Mutating a minibinder against a DUF1828 domain-containing protein

The target is a DUF1828 domain-containing protein from Caudoviricetes sp., possibly one domain of it: MMTQTNTSKLTEDWQYRLPYAASFDQVNDSCIRFHSSLPDIFDDEYTLLIKLQPTAYVITDQGYTIWNLQTKGFQFYRLDTLSKQRIKNFLNINQVVLSIANDELSKTVFTSKDVPGALNAVLSAMIKIVDVYHRNF

The starting binder is: MDKEEIRRIVRDPELLRRVIRFARRDPNAYRMLEEALELGDELNIVRRVYRMFRRYGRELYREVHQ

Folding the sequences together gives this model.
């Protein structure tokens, strides 16, 4: 009984929980919001925007991550060299851009099938920056 | 101040104008708020106004409730 049904039950339990994990809603004709359902440090959830362009999808936090952390004393440019390099390496591996002009985290993809991977990449970058904040501030 | 109170402020055009006017003191706050306003993204407008109250506290409260 237990042996035969263990993998089936685990699969069923996992699939049962998926419907409340992540979701999308339309902000306007050219912009969709992704809800990760992962808690952030302000008792909200991590969200991202998907900007629909003629030949691309731009996934972005609009600079919210660094700006939000600044209310807790985070100063990205005052991080020690090792912490900065850890963030830069993580961004590079995930092909996520951090704009120095507005602190925006973003990734651009060109097909809809690549959007889920880009969402994961930018979300992971947001979480990495929060993790570095917790270790330094 | 809780999120429901922030939603009431955001949905009142006069109170929201006072928040926007206050935000001009901080170019980063103004940019963040303006981006959400241009998109019509009430969820992000509410979040950004909430963070502004956390940062500026009583000073912003007085400006909004004059």
């Amino acid at each position: 009984m237990m042996t035969q049904t263990n993998t089936s039950k685990l699969t069923e339990d996992w699939q049962y929980r998926l419907p409340y994990a992540a979701s999308f809603d339309q902000v306007n004709d050219s912009c969709i919001r992704f809800h990760s359902s992962l808690p952030d440090i302000f008792d909200d959830e991590y969200t991202l925007l998907i900007k629909l362009q003629p030949t691309a999808y731009v996934i972005t936090d609009q600079g919210y991550t660094i700006w939000n952390l600044q209310t807790k004393g985070f100063q990205f440019y005052r991080l020690d060299t090792l912490s900065k390099q850890r963030i830069k390496n993580f961004l590079n591996i995930n092909q996520v851009v951090l704009s120095i002009a507005n602190d925006e985290l973003s990734k651009t993809v060109f097909t809809s099938k690549d959007v889920p991977g880009a969402l994961n990449a930018v979300l992971s970058a947001m979480i990495k920056i929060v993790d570095v904040y917790h270790r330094n501030f | 101040m809780d999120k429901e109170e922030i939603r009431r402020i955001v949905r009142d055009p006069e109170l929201l104008r006072r928040v926007i006017r206050f935000a001009r003191r901080d170019p980063n706050a103004y940019r963040m708020l303006e981006e959400a306003l241009e998109l019509g993204d009430e969820l992000n407008i509410v979040r950004r106004v909430y963070r502004m109250f956390r940062r500026y506290g009583r000073e912003l409260y007085r400006e909004v409730h004059q």

All structures and binding effects described here are computer predictions, not measurements.

Trial 1 changes binder arginine 31 to lysine and aspartate 41 to serine, and comes out far behind the starting design, its parent, in the prediction. In the parent, Arg31 rests on target Asn102, while Asp41, in a loop, touches target Val27 and forms a salt bridge with target Arg33. Serine cannot supply that charge, a plausible cost, but the mutant cannot be placed reliably on the target.

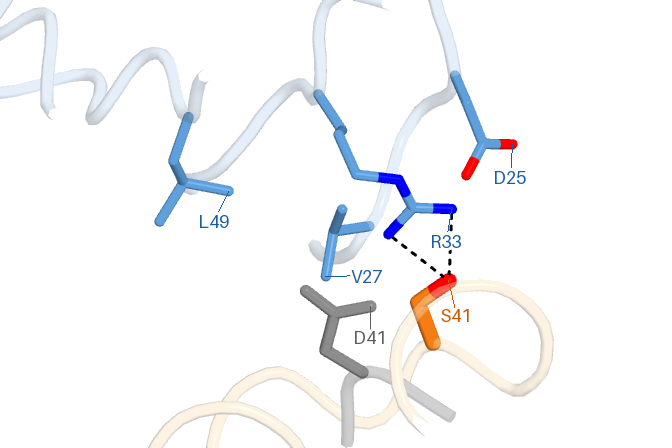
Aspartate 41 to serine, with the old side chain gray, the new one orange, and target Asp25, Val27, Arg33 and Leu49 blue. The close-ups each come from a single predicted structure, whose polar contacts are dashed; the discussion ignores those that don't recur across predictions.

Trial 2 changes asparagine 44 to methionine and arginine 55 to glycine, both in helix 4. It comes out ahead and becomes the parent. Asn44 only grazed the target, whereas Met44 lies against target Gln62 and Tyr64, so a longer, nonpolar chain may fill this space better. Arg55 had little contact to lose.

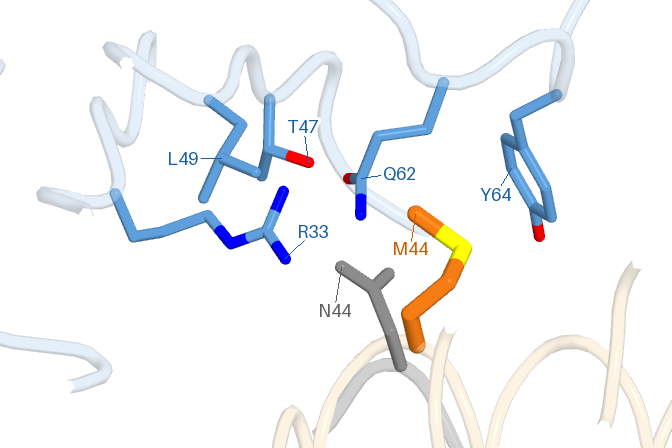
Asparagine 44 to methionine, with target Arg33, Thr47, Leu49, Gln62 and Tyr64.

Trial 3 combines isoleucine 6 to alanine, glutamate 35 to serine and leucine 43 to tyrosine. The prediction puts it ahead, and all three carry forward. Tyr43 in helix 4 settles against target Arg33 and His35, which leucine hardly reached. Its ring probably suits those flat side chains. Binder position 6 has no lasting contact, and Ser35 only brushes target Gln62.

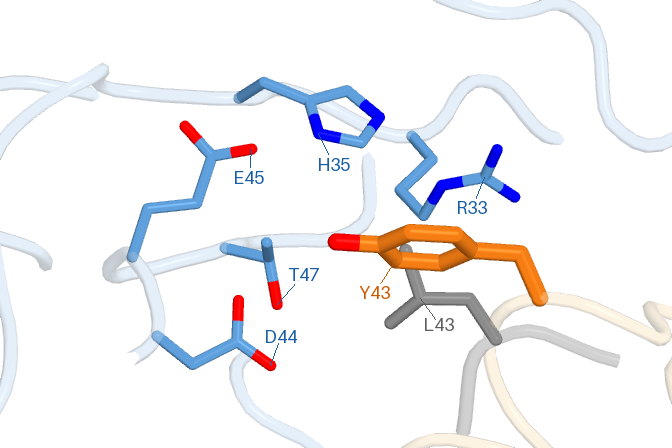
Leucine 43 to tyrosine, with target Arg33, His35 and Glu45.

Trial 4, leucine 39 to phenylalanine and tyrosine 56 to phenylalanine, falls far behind. Phe39 in helix 3 keeps leucine's contact with target Cys31 and adds Val27 and Leu49, while binder position 56 loses a faint touch on target Trp67 and Thr71. These contacts do not explain the drop.

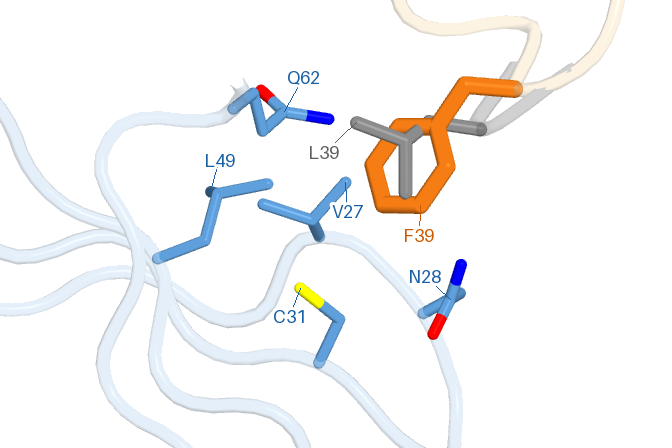
Leucine 39 to phenylalanine, with target Val27, Cys31 and Leu49.

Trial 5 changes only methionine 32 to tyrosine and comes out far behind. From helix 3, Met32 lies across target Gly63, Tyr64 and Trp67, and tyrosine keeps only Trp67. A flexible chain seems to follow this surface better than a rigid ring.

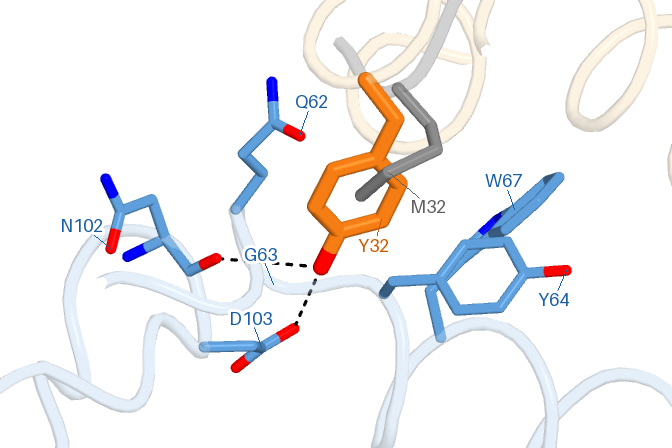
Methionine 32 to tyrosine, with target Gly63, Tyr64 and Trp67.

Trial 6 changes arginine 31 to leucine, tyrosine 43 to asparagine and arginine 54 to leucine, and lands far behind. Leu31 still meets target Asn102 and Leu54 gains target Phe42, but Asn43 gives up the ring's packing on target Arg33 and His35. Binder Arg47 also loses its salt bridges to target Asp40 and Asp44. Those losses may outweigh the new contacts.

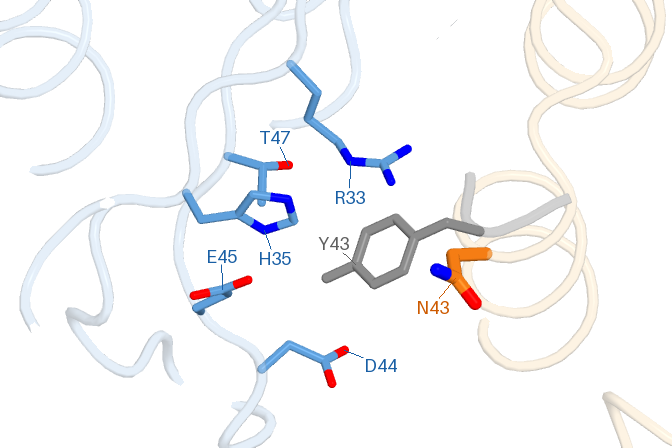
Tyrosine 43 to asparagine, with target Arg33, His35 and Asp44.

In trial 7, arginine 47 to lysine comes out ahead, giving a new parent. Lys47 in helix 4 preserves the salt bridges to target Asp40 and Asp44 and the hydrogen bond to the target's Glu45 backbone. Binder Tyr43 gains a hydrogen bond to target Glu45, and binder Arg51 one to target Thr71. Perhaps the smaller charged group lets its neighbors settle better.

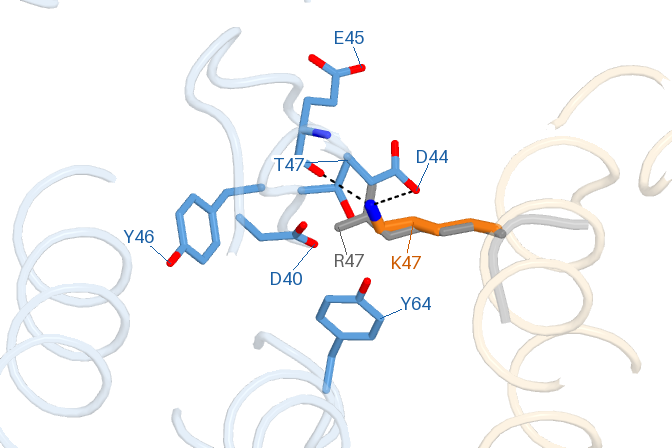
Arginine 47 to lysine, with target Asp40, Asp44, Glu45 and Tyr64.

Trial 8 changes alanine 29 to threonine, tyrosine 50 to alanine and arginine 54 to glutamate. It comes out ahead, and all three are kept. Thr29 in helix 3 packs against target Trp67 and hydrogen-bonds to it, where alanine made only a glancing contact. Ala50 sheds marginal contacts, and Glu54 loses arginine's hold on target Phe42 but sits near the positive target Lys72. Either the Trp67 contact or the charge reversal could help.

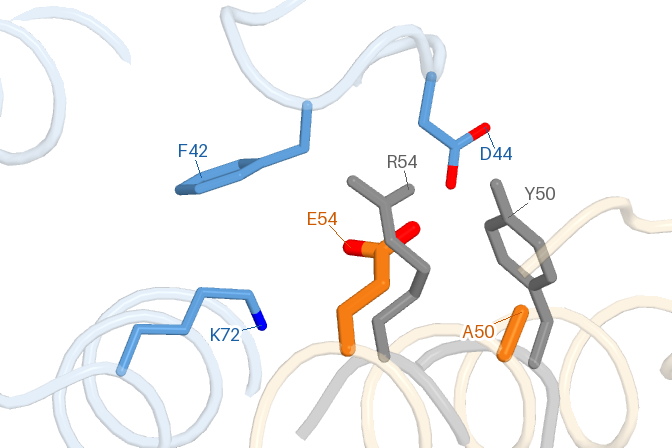
Arginine 54 to glutamate and tyrosine 50 to alanine, with target Phe42, Asp44 and Lys72.

Trial 9 changes tyrosine 43 to phenylalanine, lysine 47 to histidine and arginine 48 to asparagine, and the prediction leaves it far behind. Phe43 still packs but has no hydroxyl for target Glu45. His47 loses the salt bridge to target Asp44, and Asn48 hydrogen-bonds to target Tyr64 instead of Gln62. Removing positive charge beside an acidic loop is a likely cost.

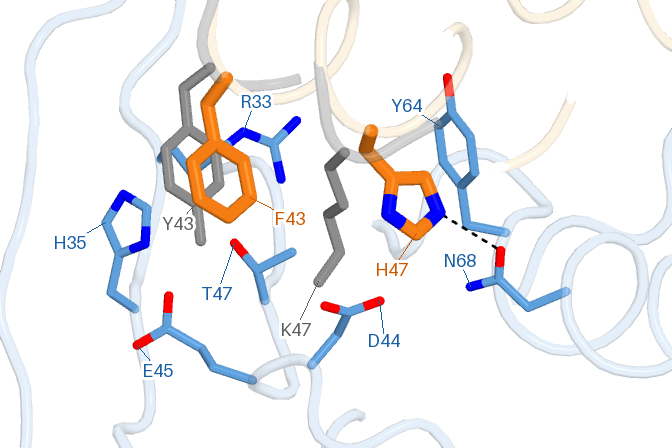
Tyrosine 43 to phenylalanine and lysine 47 to histidine, with target Arg33, His35, Asp44, Glu45 and Tyr64.

Trial 10, serine 35 to glutamate, comes out about level, so the parent stays. Both residues merely skim target Gln62 from helix 3, which suggests that Ser35 contributed little in trial 3.

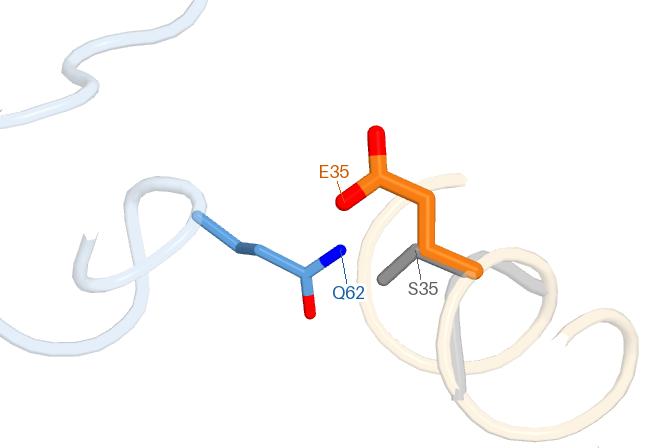
Serine 35 to glutamate, with target Gln62.

Trial 11 pairs serine 35 to asparagine with leucine 39 to alanine and roughly ties with the parent, which is retained. Asn35 stays at the margin, and Ala39 loses the packing on target Cys31. That contact appears dispensable.

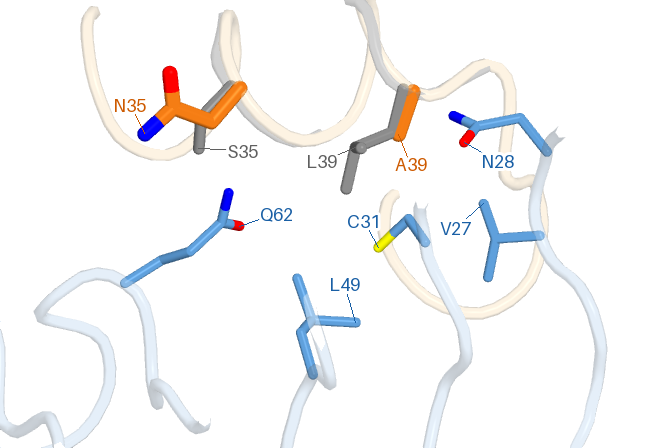
Leucine 39 to alanine and serine 35 to asparagine, with target Val27, Asn28, Cys31 and Gln62.

With methionine 32 to leucine and glutamate 54 to phenylalanine, trial 12 comes out far behind. Leu32 keeps methionine's partners and adds target Gln62, while Phe54 scarcely reaches target Lys72. Elsewhere, binder Arg51 loses its salt bridge to target Asp44. Leucine's branched shape or the loss of glutamate's charge could matter, but the trial cannot separate them.

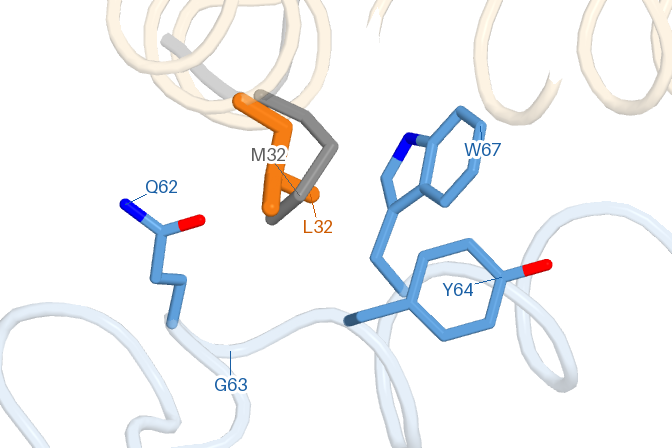
Methionine 32 to leucine, with target Gln62, Gly63, Tyr64 and Trp67.

Trial 13 changes threonine 29 to alanine, tyrosine 43 to leucine and lysine 47 to arginine, and falls far behind. Restoring these starting residues removes the hydrogen bond to target Trp67 and the ring's contacts with target His35 and Glu45. Arg47 forms salt bridges with target Asp44 and Glu45, apparently without compensating.

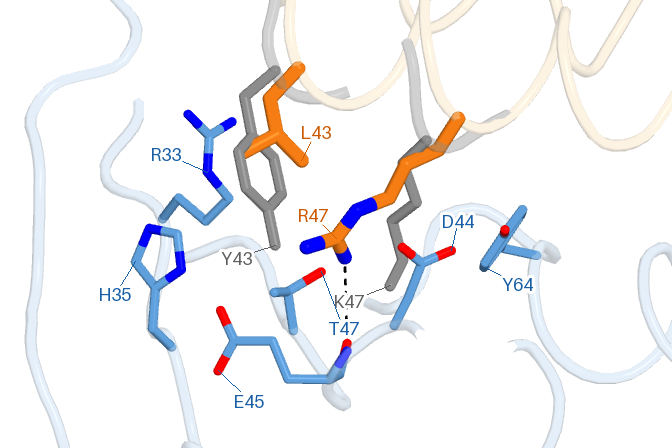
Lysine 47 to arginine and tyrosine 43 to leucine, with target Arg33, His35, Asp44 and Glu45.

Trial 14, arginine 31 to asparagine, is about level in the prediction and is not kept. The contact between helix 3 and target Asn102 disappears at no evident cost. This points toward Asp41 as the important loss in trial 1, although that trial had a different parent and put lysine at position 31.

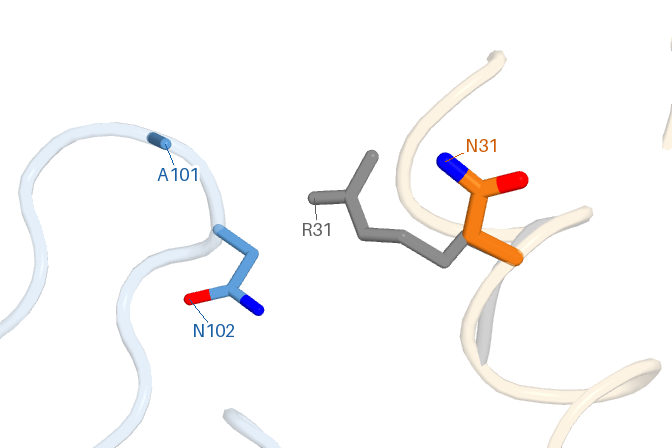
Arginine 31 to asparagine, with target Ala101 and Asn102.

Trial 15 changes lysine 3 to arginine, arginine 48 to lysine and glutamate 54 to isoleucine. It comes out far behind. Arg3 in helix 1 maintains the salt bridge to target Asp44, but Lys48 loses the hydrogen bond to target Gln62, and Ile54 has no lasting contact. Position 48 may need more than a positive charge, though losing Glu54 is also a candidate.

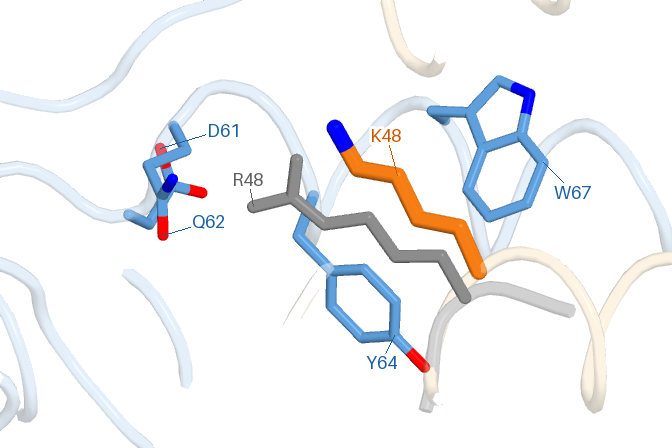
Arginine 48 to lysine, with target Gln62, Tyr64 and Trp67.

Trial 16 brings together lysine 3 to serine, threonine 29 to tryptophan and tyrosine 43 to glutamate, and ends far behind. Trp29 touches target Trp67 and Thr71 without threonine's hydrogen bond, and Glu43 hardly engages target Arg33 despite their opposite charges. Binder positions 3 and 47 both lose their salt bridges to target Asp44. A new acid may be unwelcome so near the target's acidic loop.

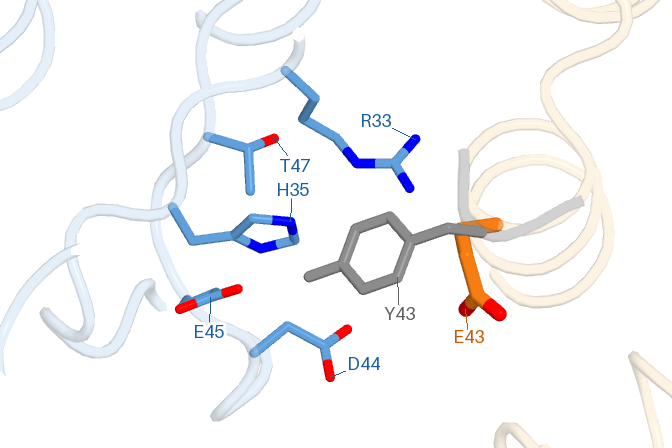
Tyrosine 43 to glutamate, with target Arg33, His35, Asp44 and Glu45.

Trial 17 changes aspartate 41 to tryptophan, arginine 48 to valine and glycine 55 to threonine, and the prediction puts it far behind. Trp41 spreads over target Val27, Arg33, Thr47 and Leu49 but cannot form the salt bridge. Val48 loses the hydrogen bond to target Gln62, and Thr55 remains peripheral. Added nonpolar contact seems a poor substitute for these polar pairings.

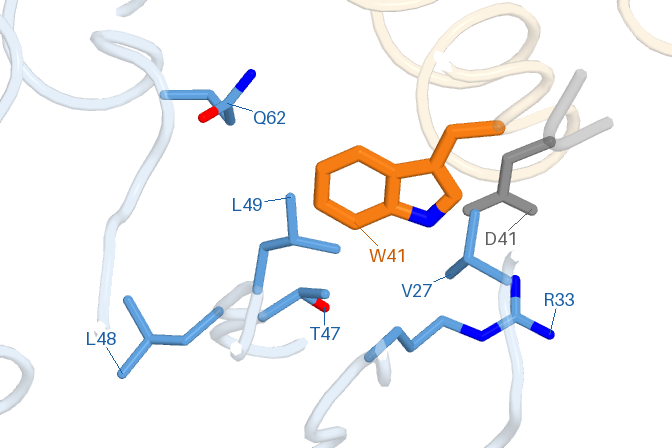
Aspartate 41 to tryptophan, with target Val27, Arg33, Thr47 and Leu49.

Trial 18 changes methionine 32 to phenylalanine, lysine 47 to glutamate and arginine 48 to histidine, and comes out far behind. The modelled complex is too uncertain to show new contacts. Glu47 would presumably repel target Asp44, lysine's former partner, and Phe32 may share the difficulty of tyrosine in trial 5.

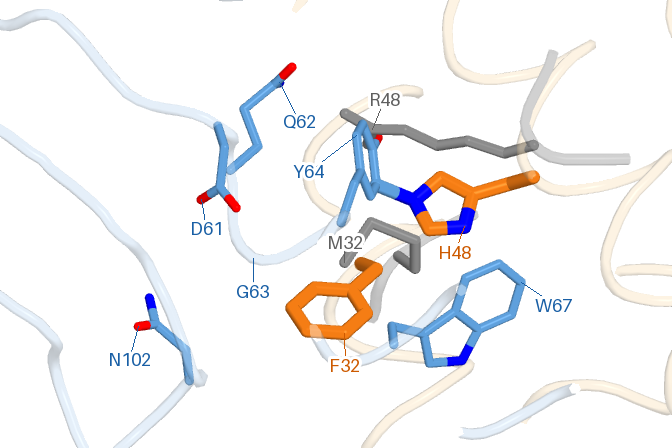
Methionine 32 to phenylalanine and arginine 48 to histidine, with target Gln62, Gly63, Tyr64 and Trp67.

Trial 19 changes threonine 29 to alanine, leucine 39 to asparagine and glutamate 54 to arginine, and lands far behind. Ala29 loses the hydrogen bond to target Trp67, and Asn39 trades packing on target Cys31 for a backbone hydrogen bond to target Asn28. Arg54 only brushes target Phe42, while binder Met44 loses target Arg33 and Leu49. The setback may be the sum of several losses.

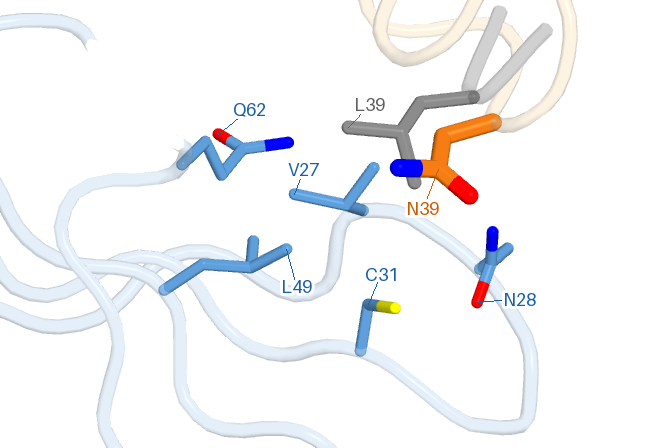
Leucine 39 to asparagine, with target Val27, Asn28, Cys31 and Leu49.

The best design is the one from trial 8, which also carries the mutations of trials 2, 3 and 7. It comes out far ahead of the start in the prediction, with a confidently modelled interface.

Its sequence is: MDKEEARRIVRDPELLRRVIRFARRDPNTYRMLESALELGDEYMIVKRVARMFEGYGRELYREVHQ

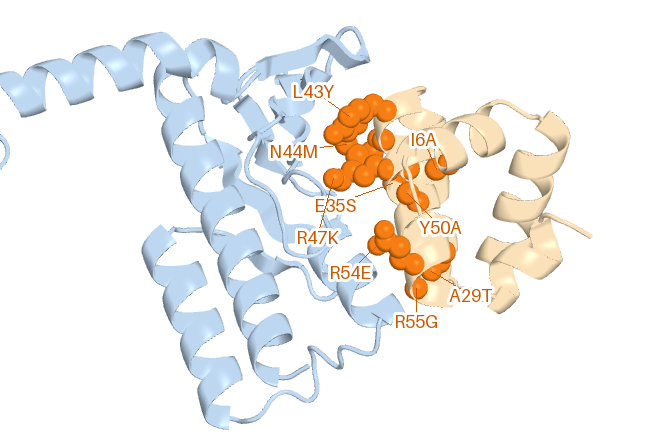
The final complex, with the target pale blue, the binder pale orange and the side chains that differ from the start as orange spheres.

The predictions favor a binder whose helix 4 brings positive charge to the target's acidic loop. Lysine is preferred over arginine at binder position 47, pairing with target Asp44 alongside binder Lys3 and Arg51. Against the target's Gly63, Tyr64 and Trp67, they favor a flexible methionine at binder position 32.

The other preferences rest on combined mutations and are less certain. Around target Arg33, the favored binder has an aspartate at 41 for the salt bridge, a tyrosine at 43 whose hydroxyl can reach target Glu45, and a methionine at 44 for packing. Binder Thr29 and Arg48 supply hydrogen bonds to target Trp67 and Gln62, respectively. Binder Glu54 makes little contact, yet every design that replaces it falls far behind.

Binder positions 31 and 35 appear tolerant, and 39 accepts alanine. The predictions argue against an aromatic ring at 32 and, more tentatively, against acids at 43 or 47, replacing Arg48, or trading salt bridges and hydrogen bonds for nonpolar bulk.